The target was a DUF6908 domain-containing protein from Sphingobacteriaceae.

Target sequence: MRTLNKESTEMFCLLIEKLNGKQHLKIENEPFMPLVIEKIGEAYDGEALLFSLCHYYKQNGDLMQDPEVCFVFIDGRTGDSSGYEHVQIIPYSFEQANLGIYQVSITFYCGVVEHCDEQMQNDHTVFAEGWLKNILAQGFIQA

Starting minibinder: RYERRENELILYFPIAGKTYRVVFTLENGEWKMKSADPSLPPEFAPFVTALARRILRREEEERRR

The two are predicted to dock like this:
Amino acid sequence: MRTLNKESTEMFCLLIEKLNGKQHLKIENEPFMPLVIEKIGEAYDGEALLFSLCHYYKQNGDLMQDPEVCFVFIDGRTGDSSGYEHVQIIPYSFEQANLGIYQVSITFYCGVVEHCDEQMQNDHTVFAEGWLKNILAQGFIQA
Amino acid sequence: RYERRENELILYFPIAGKTYRVVFTLENGEWKMKSADPSLPPEFAPFVTALARRILRREEEERRR
Repeated sequence: MRTLNKESTEMFCLLIEKLNGKQHLKIENEPFMPLVIEKIGEAYDGEALLFSLCHYYKQNGDLMQDPEVCFVFIDGRTGDSSGYEHVQIIPYSFEQANLGIYQVSITFYCGVVEHCDEQMQNDHTVFAEGWLKNILAQGFIQA
Repeated sequence: RYERRENELILYFPIAGKTYRVVFTLENGEWKMKSADPSLPPEFAPFVTALARRILRREEEERRR
């Protein structure tokens, strides 16, 4: 399993701070597609949190993922919100509706890991790192 | 799910219906995975290590209170 690099970890943590403990946040940032952050679950009795990050576009009134990535979030910070070296984030899924792509590199069953496709998971981390860089450049943290 | 000693953490970590007994030791100020029984598939090592480090930092904070 490959975790996000330092810069991507910081960016994701900033997005989680905007979520501010809520289940769901939609960030509007014209002219770009809106960005949605959502807490989707937990694993290992809440030691690992599961989040989705998704851009949507509209097609004939339907919301379409372009893309959606899900992340395992393990936060070892002890009251210092800037201690990002104590956060490990593992991307584990990719969906892009207009291409018909849906990939899951880590599967969970009854709150624990069932299977990992190591090469696919590595590819999910590489994609997520590039995507988070674009999200920052487009101004979503400030929006 | 874990046992803690002065310089040792033992995690009982379930993956796919098996439970791995994973031992971490404190070496030169860093917690490192020393052993696992049964042998841990290498692809899971980063995940298990991240959980261990979270547990250790939470316990460190609790001792400071």

All structures and effects described here were computed, and none was confirmed by experiment.

The first candidate, F13Y+E43Y, was predicted to bind far more weakly than the starting design. Binder Phe13 had rested against target Tyr44, while binder Glu43 had made a backbone hydrogen bond with target Met1 and lain against the like-charged Glu118. With both tyrosines present, no reliable binding arrangement emerged, and neither mutation could be singled out.

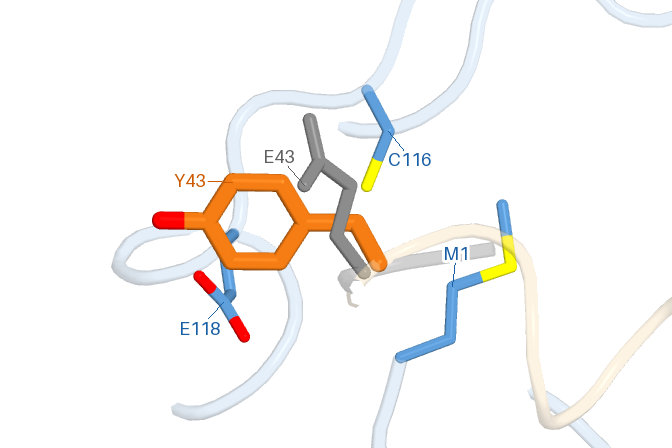
E43Y, overlaid on the earlier pose, by target Met1, Cys116 and Glu118, with the old side chain gray, the new one orange and target residues blue. Dashes in these pictures mark polar contacts in a single prediction; the text counts only contacts that most of the models share.

I15L+P46E was predicted to strengthen binding. On the binder's second strand, Leu15 packed against target Val113 as isoleucine had, keeping a hydrophobic pairing. In the helix, Glu46 only grazed target Met1, like the proline before it, and binder Phe47 lost touch with target Val72. These contacts did not explain the gain, though removing a proline may have steadied the helix. Both mutations were carried forward.

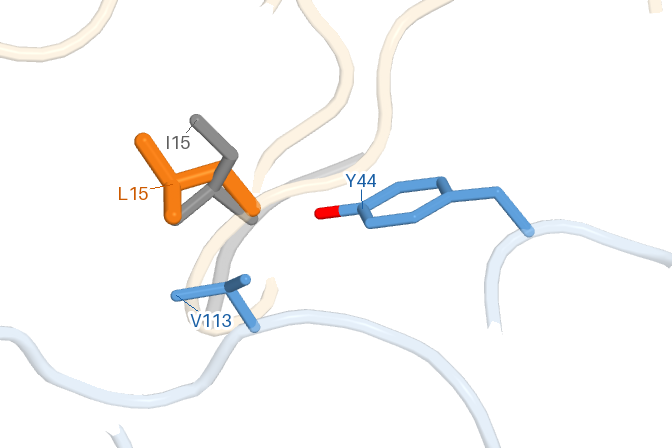
I15L beside target Tyr44 and Val113.

With R1N+F47Y, predicted affinity decreased sharply from the best design so far. Binder Arg1 had formed a salt bridge with target Asp45, and binder Phe47 had sat among target Met1, Tyr44, Ile74, Ile90 and Val113. The candidate could not be placed with confidence. A hydroxyl may have been unwelcome in that greasy pocket, but the loss of the arginine's charge could also have mattered.

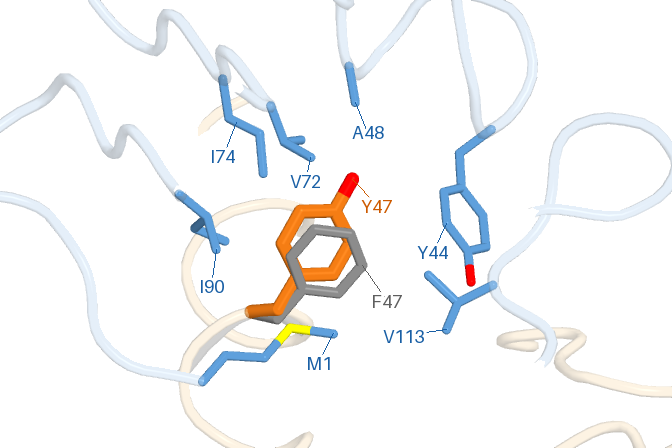
F47Y, overlaid on the earlier pose, among target Met1, Tyr44, Ile74, Ile90 and Val113.

A16V+L51K was predicted to be strongly deleterious. Binder Ala16, in a loop, had shared a backbone hydrogen bond with target Val113 and touched Glu114, while helical Leu51 had covered target Tyr44, Glu47 and Ile74. No trustworthy complex remained. Valine might have crowded the backbone pairing, or lysine might have brought charge onto a largely nonpolar patch.

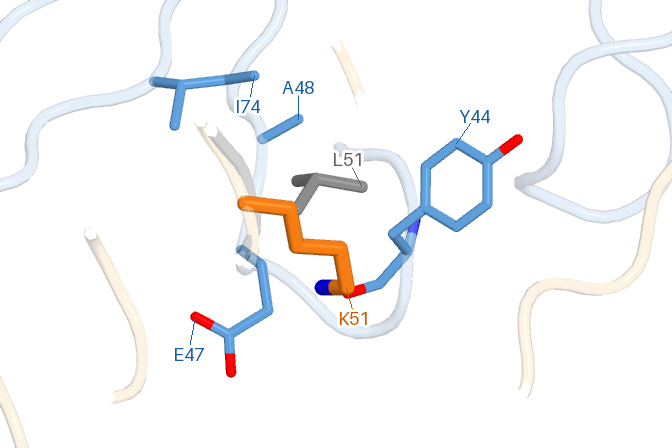
L51K, overlaid on the earlier pose, near target Tyr44, Glu47 and Ile74.

The single mutation A50S was predicted to diminish binding greatly. Binder Ala50 had tucked its methyl group against target Ile74 and Gln88, whereas the serine version had no dependable pose. Serine is more polar and less helix-favoring than alanine, which may have been costly in this particular sequence.

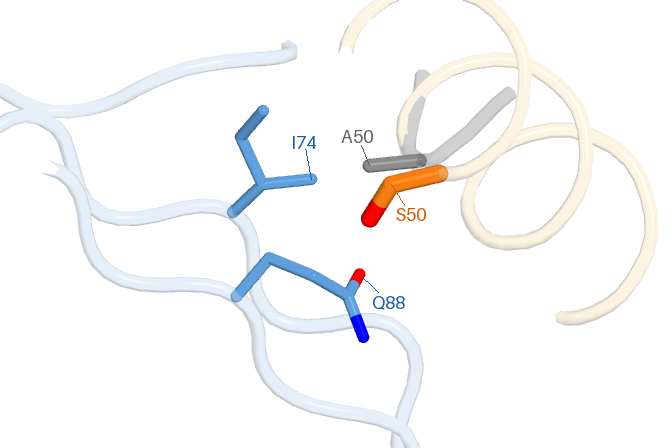
A50S, overlaid on the earlier pose, next to target Ile74 and Gln88.

F47V+R54H was predicted to bind much more weakly. Binder Arg54 had lain along target Glu47 and Ile74, forming a salt bridge with the glutamate and a hydrogen bond to the backbone of Asp75. Histidine is shorter and mostly uncharged, and valine would fill far less of the pocket held by binder Phe47. Either change could explain why the binder's placement became uncertain.

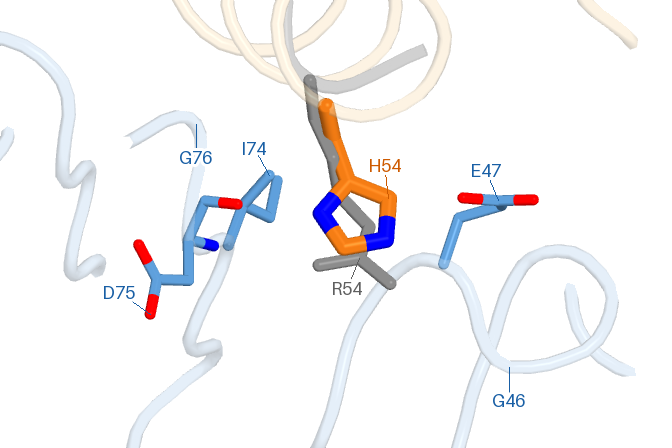
R54H near target Glu47, Ile74 and Asp75.

Predicted affinity also fell steeply for P14R+F47M. Binder Arg14 kept the proline's backbone hydrogen bond to target Tyr44 and its contact with Val112, but no longer packed on the tyrosine. Binder Met47 reached target Met1, Ile90 and Val113 while missing Tyr44 and Ile74, and binder Phe44 lost target Val113. The thinner hydrophobic packing, especially around target Tyr44, was a plausible cause.

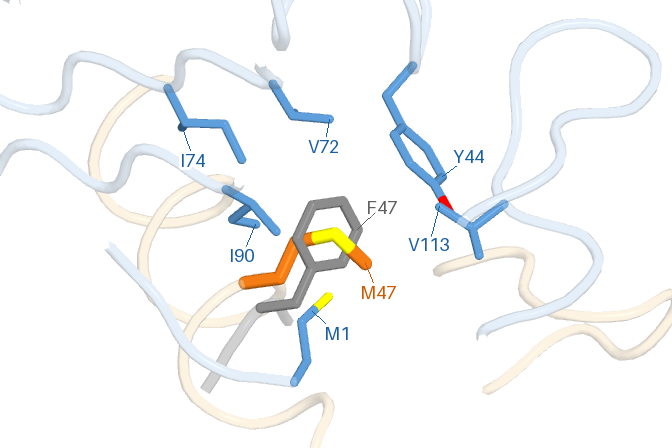
F47M among target Met1, Tyr44, Ile74, Ile90 and Val113.

E46L+E61Y was predicted to be neutral. Binder Leu46 met target Thr3, where the glutamate had only brushed Met1, and binder Tyr61 leaned on target Thr78, where there had been no lasting contact. Binder Phe47 also regained target Val72. The added packing, mostly at the edges of the site, apparently counted for little, and the mutations were not kept.

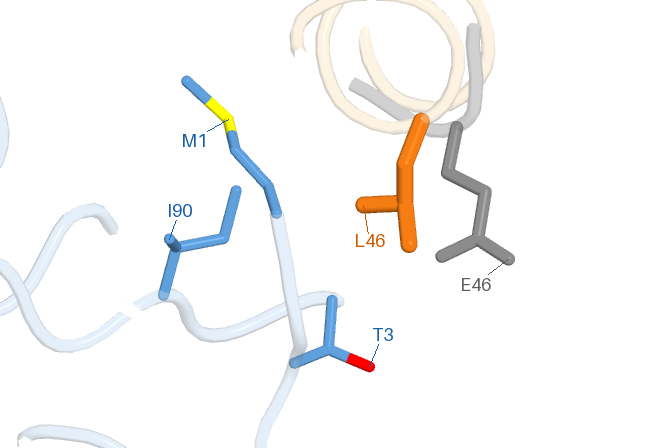
E46L near target Met1, Thr3 and Ile90.

E43R+F47Y was predicted to weaken binding severely. Replacing binder Glu43 with arginine might have relieved repulsion from target Glu118, yet no convincing complex formed. Both candidates with tyrosine at binder position 47 had now fared badly, suggesting that the pocket disfavored a hydroxyl, although F47Y was never tested alone.

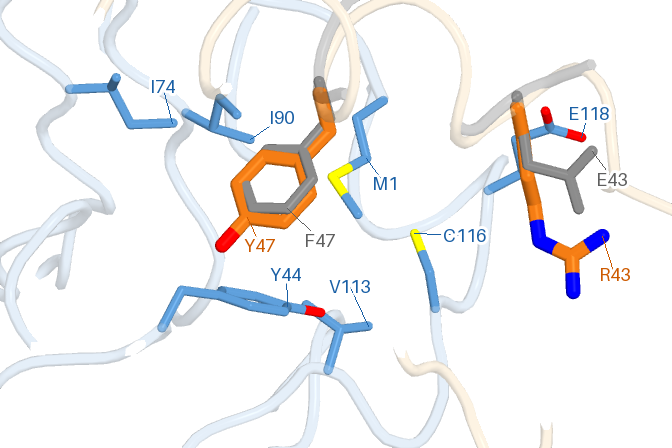
F47Y and E43R with target Met1, Tyr44, Ile74, Ile90, Val113, Cys116 and Glu118.

For F47I+R54S, predicted affinity decreased. Binder Ile47 held only target Met1 and Ile90, giving up Tyr44, Ile74 and Val113. Binder Ser54 hydrogen-bonded to target Glu47, but the arginine's salt bridge, packing and bond to target Asp75 were gone. Elsewhere, binder Glu46 settled against target Met1 and binder Arg57 left target Thr78. The smaller side chains seemed to preserve only part of the interface.

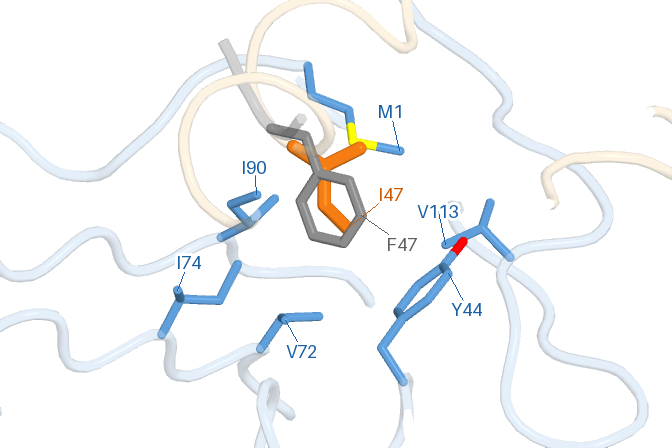
F47I amid target Met1, Tyr44, Ile74, Ile90 and Val113.

R57D on its own was predicted to be highly deleterious. Binder Arg57 had stretched from the helix to Gly76 and Thr78 in a target loop, and with aspartate the pose was no longer well defined. A short, negative side chain probably could not span that gap and may have been repelled by nearby target Asp75.

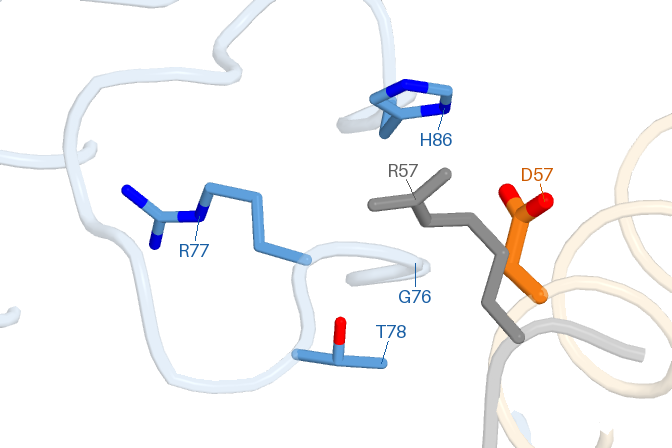
R57D facing target Gly76, Arg77, Thr78 and His86.

Another lone mutation, R54G, was predicted to diminish binding drastically. Glycine removed the side chain that had tied the binder to target Glu47, Ile74 and Asp75, and no credible arrangement was found. Glycine can also loosen a helix, but the poor outcomes of the histidine and serine candidates were consistent with a need for the arginine itself.

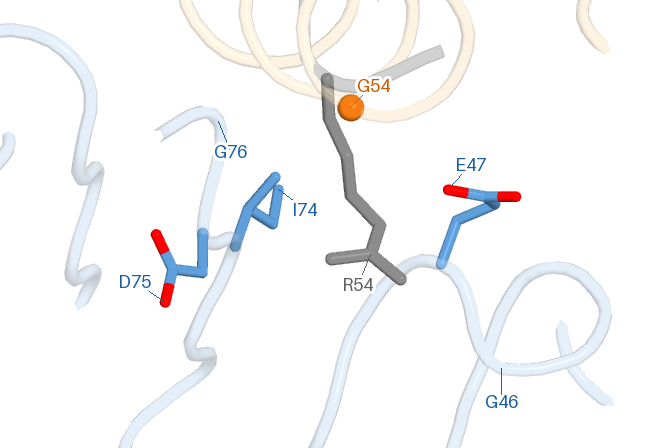
R54G opposite target Glu47, Ile74 and Asp75.

F13L+R57E was predicted to bind more weakly. Binder Leu13 failed to maintain the phenylalanine's contact with target Tyr44. Binder Glu57 still touched target Thr78 but not Gly76, and binder Phe44 slipped off target Val113. Glutamate's extra length may have made it less disruptive than aspartate, though the accompanying mutation blurred that comparison.

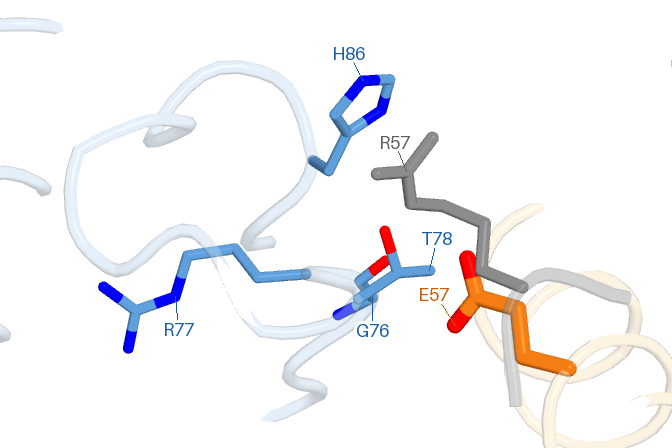
R57E facing target Gly76, Arg77, Thr78 and His86.

L11Y+A50S was predicted to boost binding. On the binder's second strand, Tyr11 lightly touched target Tyr44, whereas leucine had made no consistent contact. Binder Ser50 packed against target Ile74 and Gln88 just as alanine had. Since A50S alone had done so poorly in the same background, Tyr11 appeared to make the difference, although its faint contact hardly explained why. Both mutations joined the best design so far.

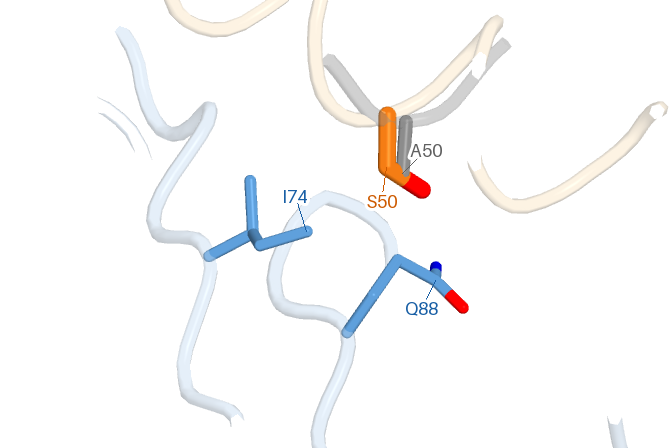
A50S beside target Ile74 and Gln88.

A large decrease in predicted affinity followed P14Y+R58S. Binder Pro14 had nestled against target Tyr44 and Val112, with a backbone hydrogen bond to the tyrosine, and binder Arg58 had formed a salt bridge with target Glu47. The candidate lacked a reliable docked position, perhaps because tyrosine fitted the proline's niche badly or because serine could not supply the charge.

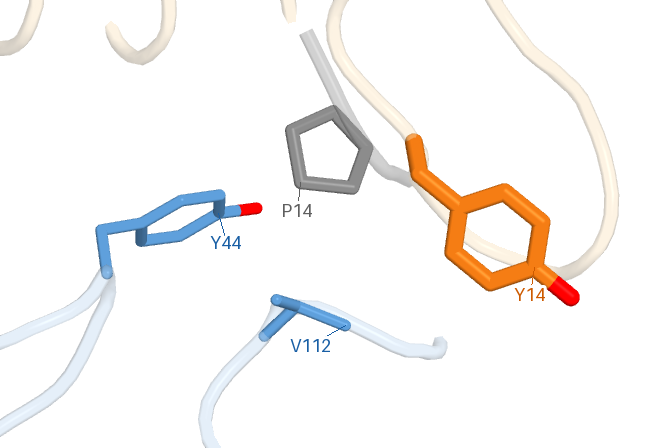
P14Y, overlaid on the earlier pose, by target Tyr44 and Val112.

L56V was predicted to be beneficial and was kept. Neither leucine nor valine at this position in the binder's helix made a persistent contact with the target. Any effect was presumably indirect, perhaps through how the helix packed within the binder.

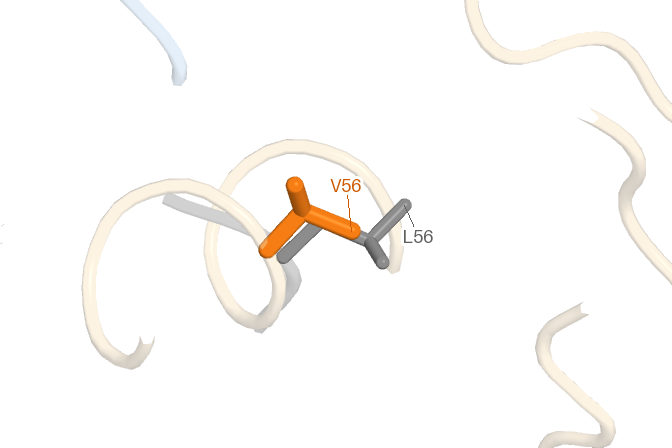
L56V, with no target residue close enough to draw.

The best design overall carried L11Y+I15L+P46E+A50S+L56V. It had a confidently modelled interface and was predicted to bind far more tightly than the starting design.

Final sequence: RYERRENELIYYFPLAGKTYRVVFTLENGEWKMKSADPSLPPEFAEFVTSLARRIVRREEEERRR

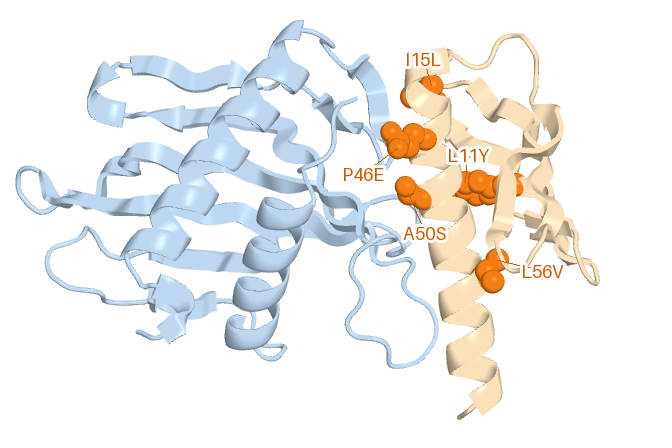
The final complex, with the target pale blue, the binder pale orange and the mutated side chains as orange spheres.

The predictions favored a hydrophobic center with Phe47 on the binder, set among target Met1, Tyr44, Ile74, Ile90 and Val113. Every candidate that replaced it lost predicted affinity, though each carried a second mutation. Around it, binder Phe13, Pro14 and Leu51 covered target Tyr44, binder Leu15 and Phe44 met target Val113, and the small binder Ala16 paired with that valine's backbone. Binder position 50 held a small residue against target Ile74, with serine favored only alongside Tyr11.

Farther along the binder's helix, the predictions favored long, positive side chains. In the final design, Arg54 and Arg58 formed salt bridges with target Glu47, and Arg57 formed one with target Asp75. The clearest changes to avoid were stripping away Arg54 and making position 57 acidic, while the paired mutations also argued against shrinking the hydrophobic center or making it more polar. Extra packing at the rim brought no predicted advantage, and the gains came from mutations that left the central contacts largely intact.